A nanobody against an actinomycete nucleotidyltransferase family protein

The target was a nucleotidyltransferase family protein from Actinomycetes, or possibly one domain of it. Its binding site centred on a helical surface where hydrophobic side chains lay beside a cluster of glutamates.

Target sequence: MRPSVLLRARRDEVLAALARIGAKDPWVFGSVARGEDDPGSDLDLLVTFPPDADIVTLLTLEEELAKILTVPVDVVSSGSSGRVLDRARAEAVPL

Starting nanobody (VHH): EVQLVESGGGVVQPGGSLRLSCVASRITVSSGAMAWYRQTPGNQRDWLATITSRGKLVYADSVKGRFTVSRDNAKNTVYLQMNSLRPEDTALYYCRDLLGGYWGQGTLVTVSS

Folding the sequences together gives this model.
Amino acid sequence: MRPSVLLRARRDEVLAALARIGAKDPWVFGSVARGEDDPGSDLDLLVTFPPDADIVTLLTLEEELAKILTVPVDVVSSGSSGRVLDRARAEAVPL
Amino acid sequence: EVQLVESGGGVVQPGGSLRLSCVASRITVSSGAMAWYRQTPGNQRDWLATITSRGKLVYADSVKGRFTVSRDNAKNTVYLQMNSLRPEDTALYYCRDLLGGYWGQGTLVTVSS
Repeated sequence: MRPSVLLRARRDEVLAALARIGAKDPWVFGSVARGEDDPGSDLDLLVTFPPDADIVTLLTLEEELAKILTVPVDVVSSGSSGRVLDRARAEAVPL
Repeated sequence: EVQLVESGGGVVQPGGSLRLSCVASRITVSSGAMAWYRQTPGNQRDWLATITSRGKLVYADSVKGRFTVSRDNAKNTVYLQMNSLRPEDTALYYCRDLLGGYWGQGTLVTVSS
């Protein structure tokens, strides 16, 4: 099943997981945002973390969301920098 | 009951290498993120490295280029290969199941000249 379909079906669970850690402003980017996802696609999210979050918070969220959605999830912090963040901002759409 | 058992610690000279193992029972090491931490006396446990369920590898800056995390799914084991060891790497090393929050009891690494 495509990540776009799974995300639509489980949207409230995804939002609840973000809320538990104080994360905000989830955006989708990558193939799901472009309408090009297939069953083998990842879900790419851009998320704003609270100031006390660290890399372990991000990695744990990725694993939690992957279990909820049954697809791999890549999370990018809006507070990061580099080519991945630039690509994410260029194509991101609201979750 | 979930158990994580670390081994492979010992005494090594500066510049040496060790490989730590973490054998899991009652969980599958590839079904979630597994991480390595270390702790020195009087300090909190410091995160070192993570291997995610899909095999993504992430390292703390302090060990990047010297330590490598890997796993062997057939043995349900996660490894930490530690190269170019320094005296400041002396610590108790733990593996952790990030989603379940389980810790091992640790294996001691001493780097001394």

All structures and binding effects described here were computed, and none was measured in a laboratory. Residues are numbered sequentially along each chain, without an antibody scheme.

At the start, binder residues W47, T50, V58 and L98 covered the hydrophobic target residues I55, V56 and L59. Binder A33 and S53 hydrogen-bonded to target E63, while binder R54 and K56 formed salt bridges. Each variant was made by mutating the current lead, the best binder so far, and was compared with it.

1. The CDR2 mutation T52->H was predicted to destabilize the complex severely. Threonine had only grazed target L59 and E63, and the histidine variant could not be placed reliably. Those light contacts did not explain so large a loss.

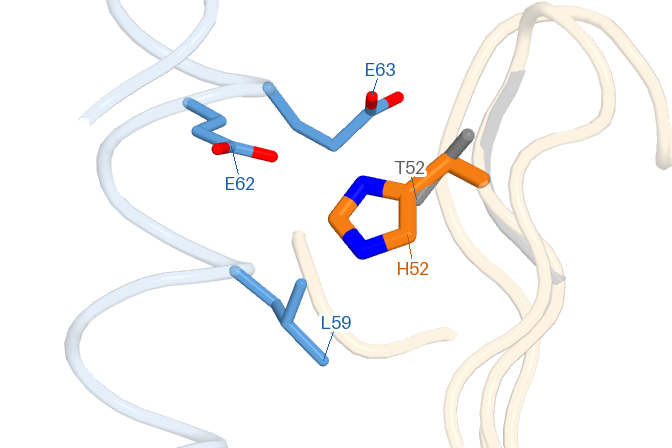
T52->H overlaid on the earlier pose, with the old side chain gray, the new one orange and target L59, E62 and E63 blue. These views use one predicted model apiece and draw its polar contacts as dashes; the text follows the consensus of the predictions, so the two can differ.

2. With S53->K in CDR2 and L98->S and L99->H in CDR3, the modelled interface deteriorated sharply. Binder S53 had hydrogen-bonded to target E63, binder L98 had rested on target V56, and binder L99 had lain against target E63, E64 and K67. No dependable binding mode remained, and with three contact points altered, no single mutation could be blamed.

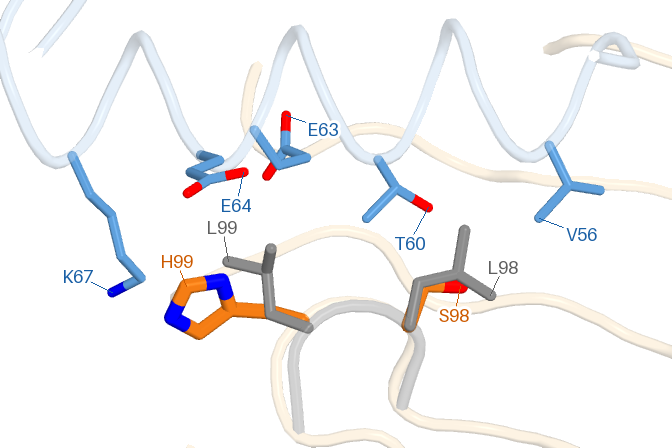
L98->S and L99->H overlaid on the earlier pose, with target V56, E63, E64 and K67.

3. V58->I in CDR2 was predicted to destabilize the complex greatly. Valine had packed against target I55 and L59, whereas isoleucine left the binder's position uncertain. Both side chains are hydrophobic and beta-branched, which suggested that the fit was sensitive to even one extra carbon.

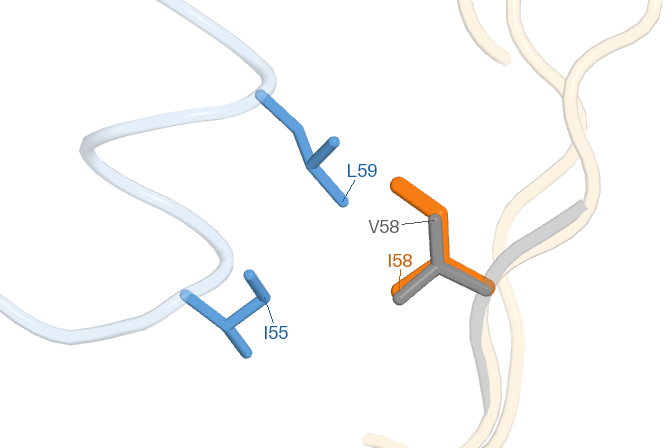
V58->I overlaid on the earlier pose, beside target I55 and L59.

4. The modelled interface deteriorated badly with L99->D. Leucine had contacted target E63, E64 and K67, charged residues whose carbon stems also offer nonpolar surface. Aspartate, which gave no reliable arrangement, would presumably cover those stems poorly and bring a negative charge near two glutamates.

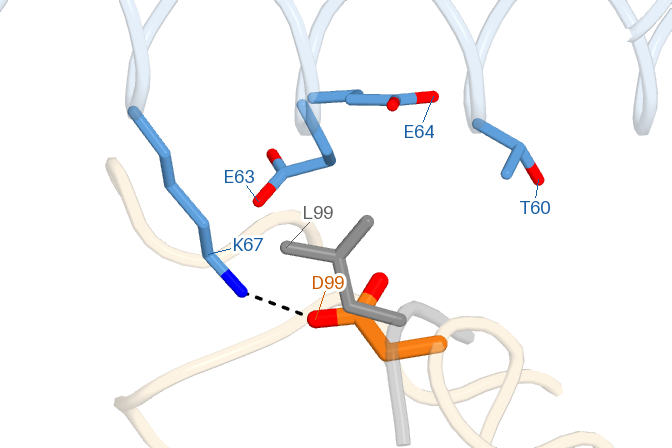
L99->D with target T60, E63, E64 and K67.

5. Together, T50->Y and V58->W in CDR2 were predicted to destabilize the complex strongly. Both original residues had packed against target L59, and the valine also against target I55. The variant had no well-defined placement. Two aromatic rings may have overfilled this patch, although neither was tested alone.

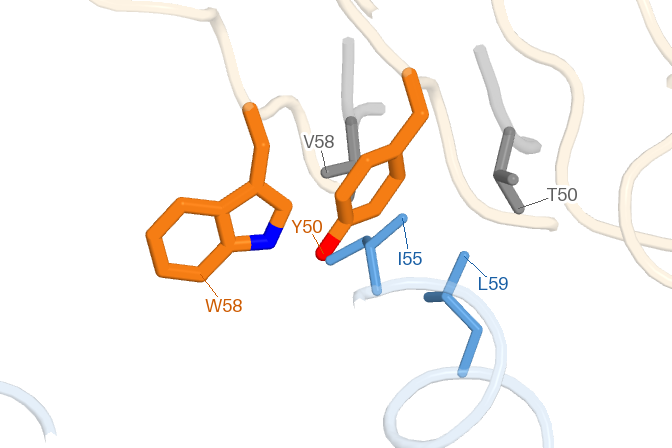
T50->Y and V58->W beside target I55 and L59.

6. When L98->T was paired with L99->Y, the modelled interface deteriorated severely. The two leucines had spanned the target helix from V56 to K67, and their replacements yielded no trustworthy contacts. One side chain had shrunk and the other had grown, so lost packing and crowding were both plausible causes.

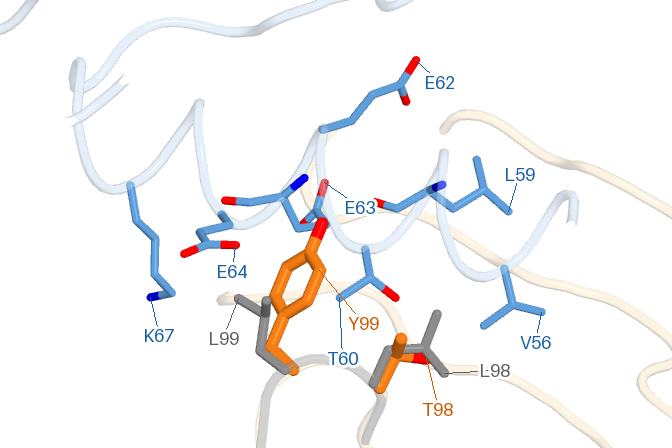
L98->T and L99->Y overlaid on the earlier pose, with target residues including V56, E63, E64 and K67.

7. L99->Y alone was also predicted to destabilize the complex greatly. Even with binder L98 intact, replacing the leucine that lay on target E63, E64 and K67 left the binding mode unresolved. A rigid ring probably matched this surface less well than a compact aliphatic group.

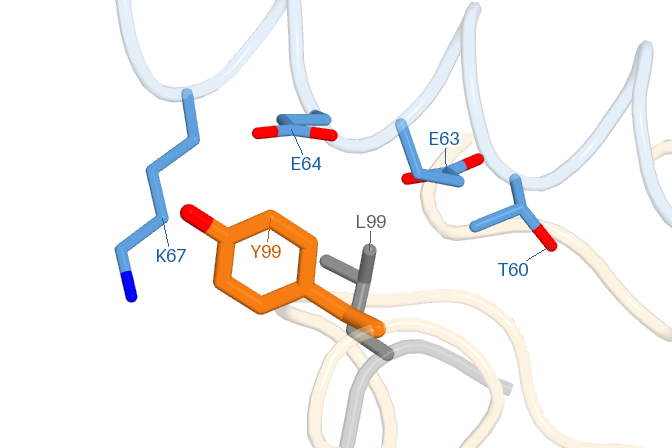
L99->Y with target T60, E63, E64 and K67.

8. L99->K made the modelled interface deteriorate sharply. Lysine could in principle have paired with target E63 or E64, but no credible arrangement replaced the leucine's packing. Since acidic, aromatic and basic replacements had all fared poorly, leucine's shape and nonpolar surface seemed to matter more than complementary charge.

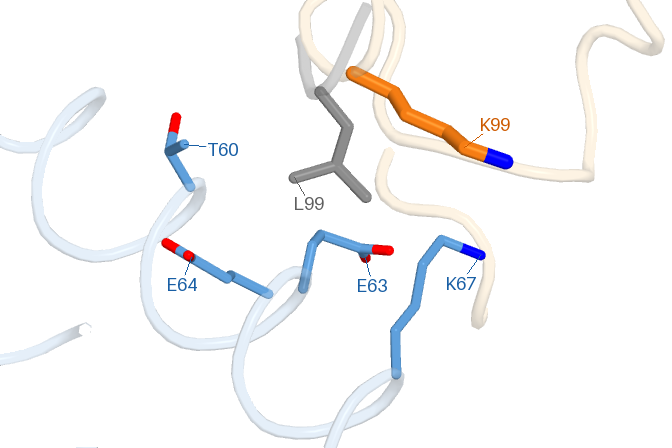
L99->K with target T60, E63, E64 and K67.

9. A large destabilization was predicted for G32->V in CDR1 combined with K56->H in CDR2. Glycine had sat just within reach of target E63, and lysine had formed a salt bridge with target E62. The variant could not be positioned with confidence. Valine may have strained the loop, or the shorter, mostly neutral histidine may have forfeited the charge pair.

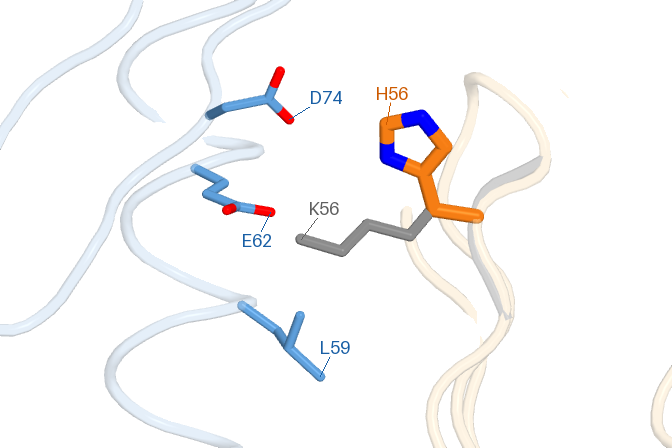
K56->H overlaid on the earlier pose, with target L59, E62 and D74.

10. G100->S in CDR3 was predicted to stabilize the complex, and this variant became the current lead. Neither glycine nor serine made a persistent contact with the target, so the gain had no direct explanation. Serine is less flexible and may have steadied the loop carrying binder L98 and L99.

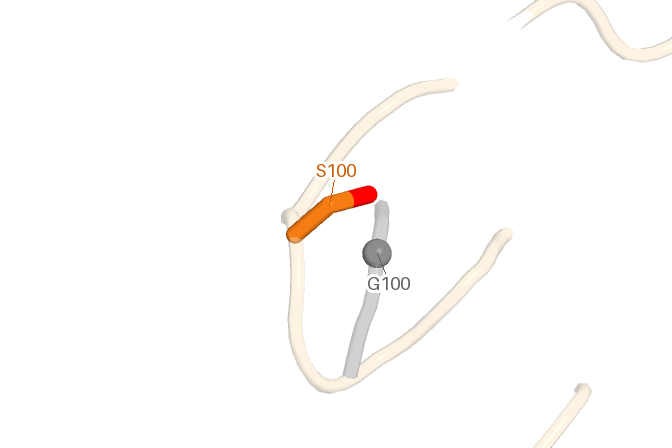
G100->S, with no target residue close enough to be drawn.

11. With G32->S in CDR1 and R54->H in CDR2, the modelled interface improved, and both mutations were carried forward. Serine brushed target E63 just as glycine had. The arginine, salt-bridged to target D42 and D74 in the starting design, lay against target P72 in the current lead, and histidine kept that contact. A ring can sit well on proline, but the unchanged contacts did not reveal which mutation helped.

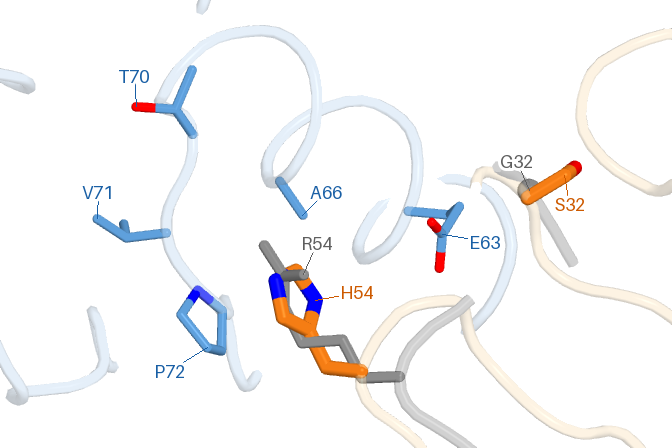
G32->S and R54->H with target E63, A66, T70, V71 and P72.

12. The pair T52->F and S53->G was predicted to destabilize the complex severely. Threonine had only skimmed target E63, while serine had held it through both backbone and side-chain hydrogen bonds. No reliable placement emerged. Loss of the serine hydroxyl was a plausible cause, but its effect could not be separated from that of the phenyl ring.

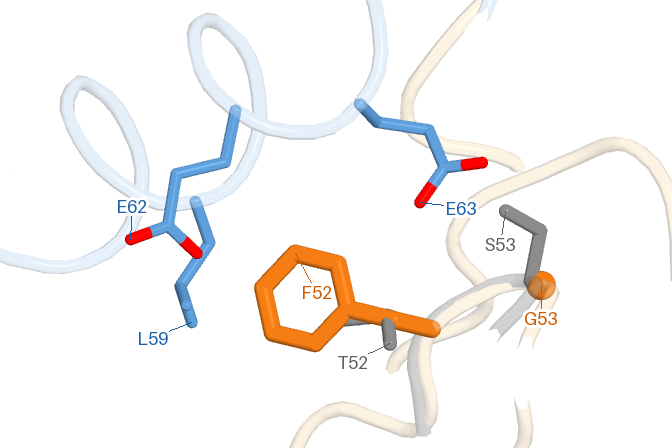
T52->F and S53->G overlaid on the earlier pose, with target L59, E62 and E63.

13. S31->D in CDR1, together with H54->D and L99->K, caused a steep deterioration of the modelled interface. Serine had lightly touched target E63 and K67, histidine had covered target P72, and leucine had lain along the helix. The new contacts could not be established. Two added carboxylates probably suited the acidic site poorly, although L99->K alone had been enough to disrupt the starting model.

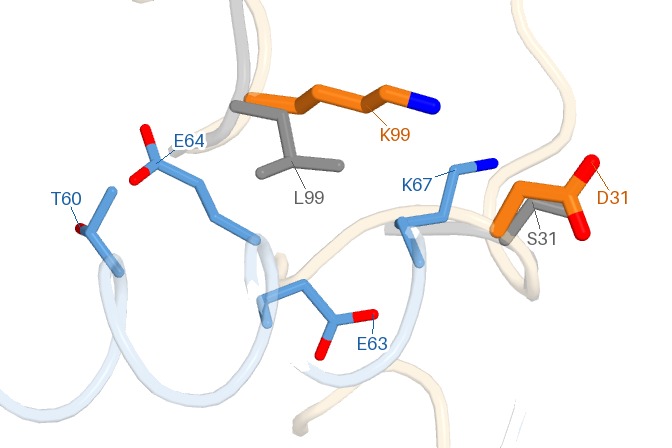
S31->D and L99->K overlaid on the earlier pose, with target T60, E63, E64 and K67.

14. Combining S31->R, V58->I and L99->F was predicted to destabilize the complex greatly. The binder sat differently on the target: arginine made a backbone hydrogen bond to target R20, and phenylalanine lay against target R20, I21 and E64, giving up the leucine's contacts with target E63 and K67. Binder position 58 lost its hold on target L59. The new contacts apparently did not compensate, and V58->I was a suspect from its earlier showing alone.

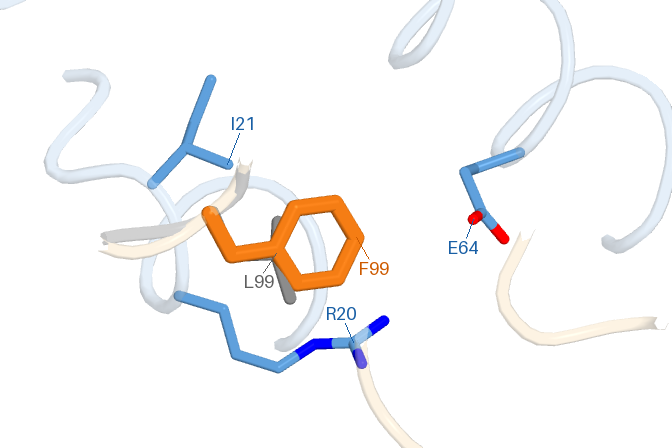
L99->F with target R20, I21 and E64, the old binder overlaid on the new pose.

15. T52->H was tried again, now in the current lead, and the modelled interface deteriorated sharply. Threonine's marginal contact with target E63 disappeared, the binder shifted, and histidine found no lasting partner. In these surroundings the ring seemed unable to settle without displacing the binder.

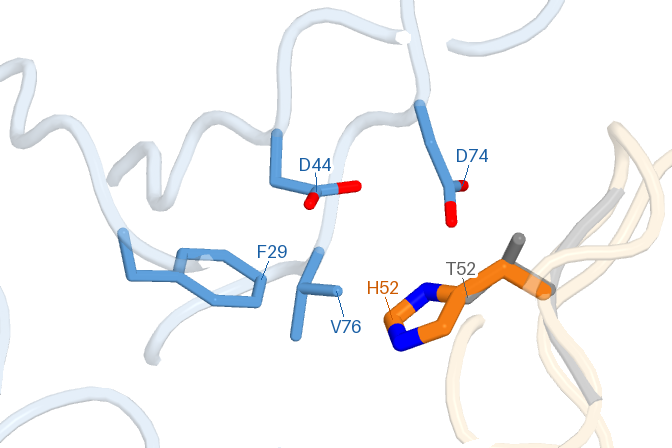
T52->H with target F29, D44, D74 and V76, the old binder overlaid on the new pose.

16. H54->W left the predicted stability essentially unchanged, and the current lead was retained. Tryptophan preserved the histidine's contact with target P72 and extended over target A66, T70 and V71. This edge of the site had room for a larger ring, but broader contact alone brought no clear gain.

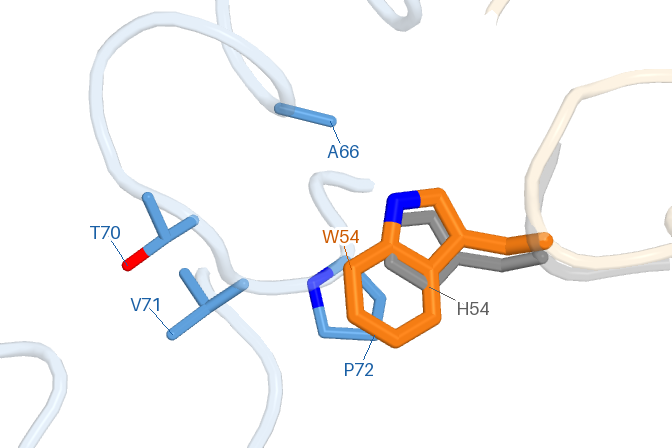
H54->W with target A66, T70, V71 and P72.

17. S31->R, T52->H and H54->W together were predicted to stabilize the complex, and all three were kept. Where threonine had only grazed target E63, binder H52 packed against target L59 and E62 and hydrogen-bonded to target E62 and E63. Binder W54 retained target P72 and also covered target E62, E63 and A66. Binder R31 made only a glancing contact with target E63, while binder K56 exchanged its salt bridge to target E62 for one to target D74. The tryptophan may have helped seat the histidine, whose ring can donate hydrogen bonds to carboxylates, but a contribution from the arginine could not be excluded.

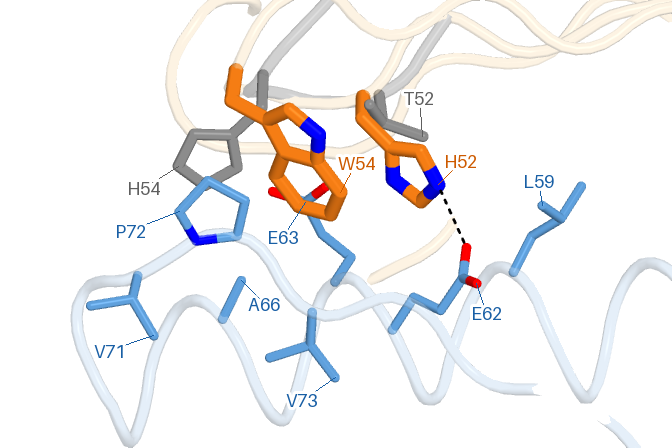
T52->H and H54->W with target residues including L59, E62, E63, A66 and P72.

Variant 17 was the best design overall, carrying S31->R, G32->S, T52->H, R54->W and G100->S. Its interface was modelled with confidence, and its complex was predicted to be far more stable than the starting one.

Final nanobody: EVQLVESGGGVVQPGGSLRLSCVASRITVSRSAMAWYRQTPGNQRDWLATIHSWGKLVYADSVKGRFTVSRDNAKNTVYLQMNSLRPEDTALYYCRDLLSGYWGQGTLVTVSS

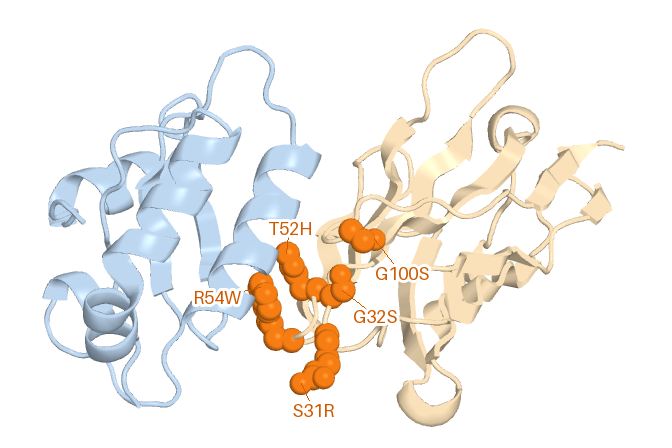
The whole final complex, with the target pale blue, the binder pale orange and side chains that differ from the start as orange spheres.

The predictions favored a binder that covered the target's hydrophobic patch while surrounding target E63. Binder W47, with compact T50, V58 and L98, supplied the packing on target I55, V56 and L59. Around target E63, the favored binder residues were a small A33, a hydrogen-bonding S53 and an aliphatic L99. Toward the edge, the models favored histidine or tryptophan at binder position 54 against target P72, and retained lysine at binder position 56 near a target carboxylate. Serine at binder position 100 helped without any steady contact.

The predictions argued against aspartate, lysine or tyrosine at binder position 99, and against even modest enlargement at position 58. Replacing binder T50, S53, K56 or L98, or adding acids at positions 31 and 54, also looked unfavorable, though only in combinations. Histidine at binder position 52 was disfavored as a lone mutation, and it bridged target E62 and E63 only in the company of binder R31 and W54.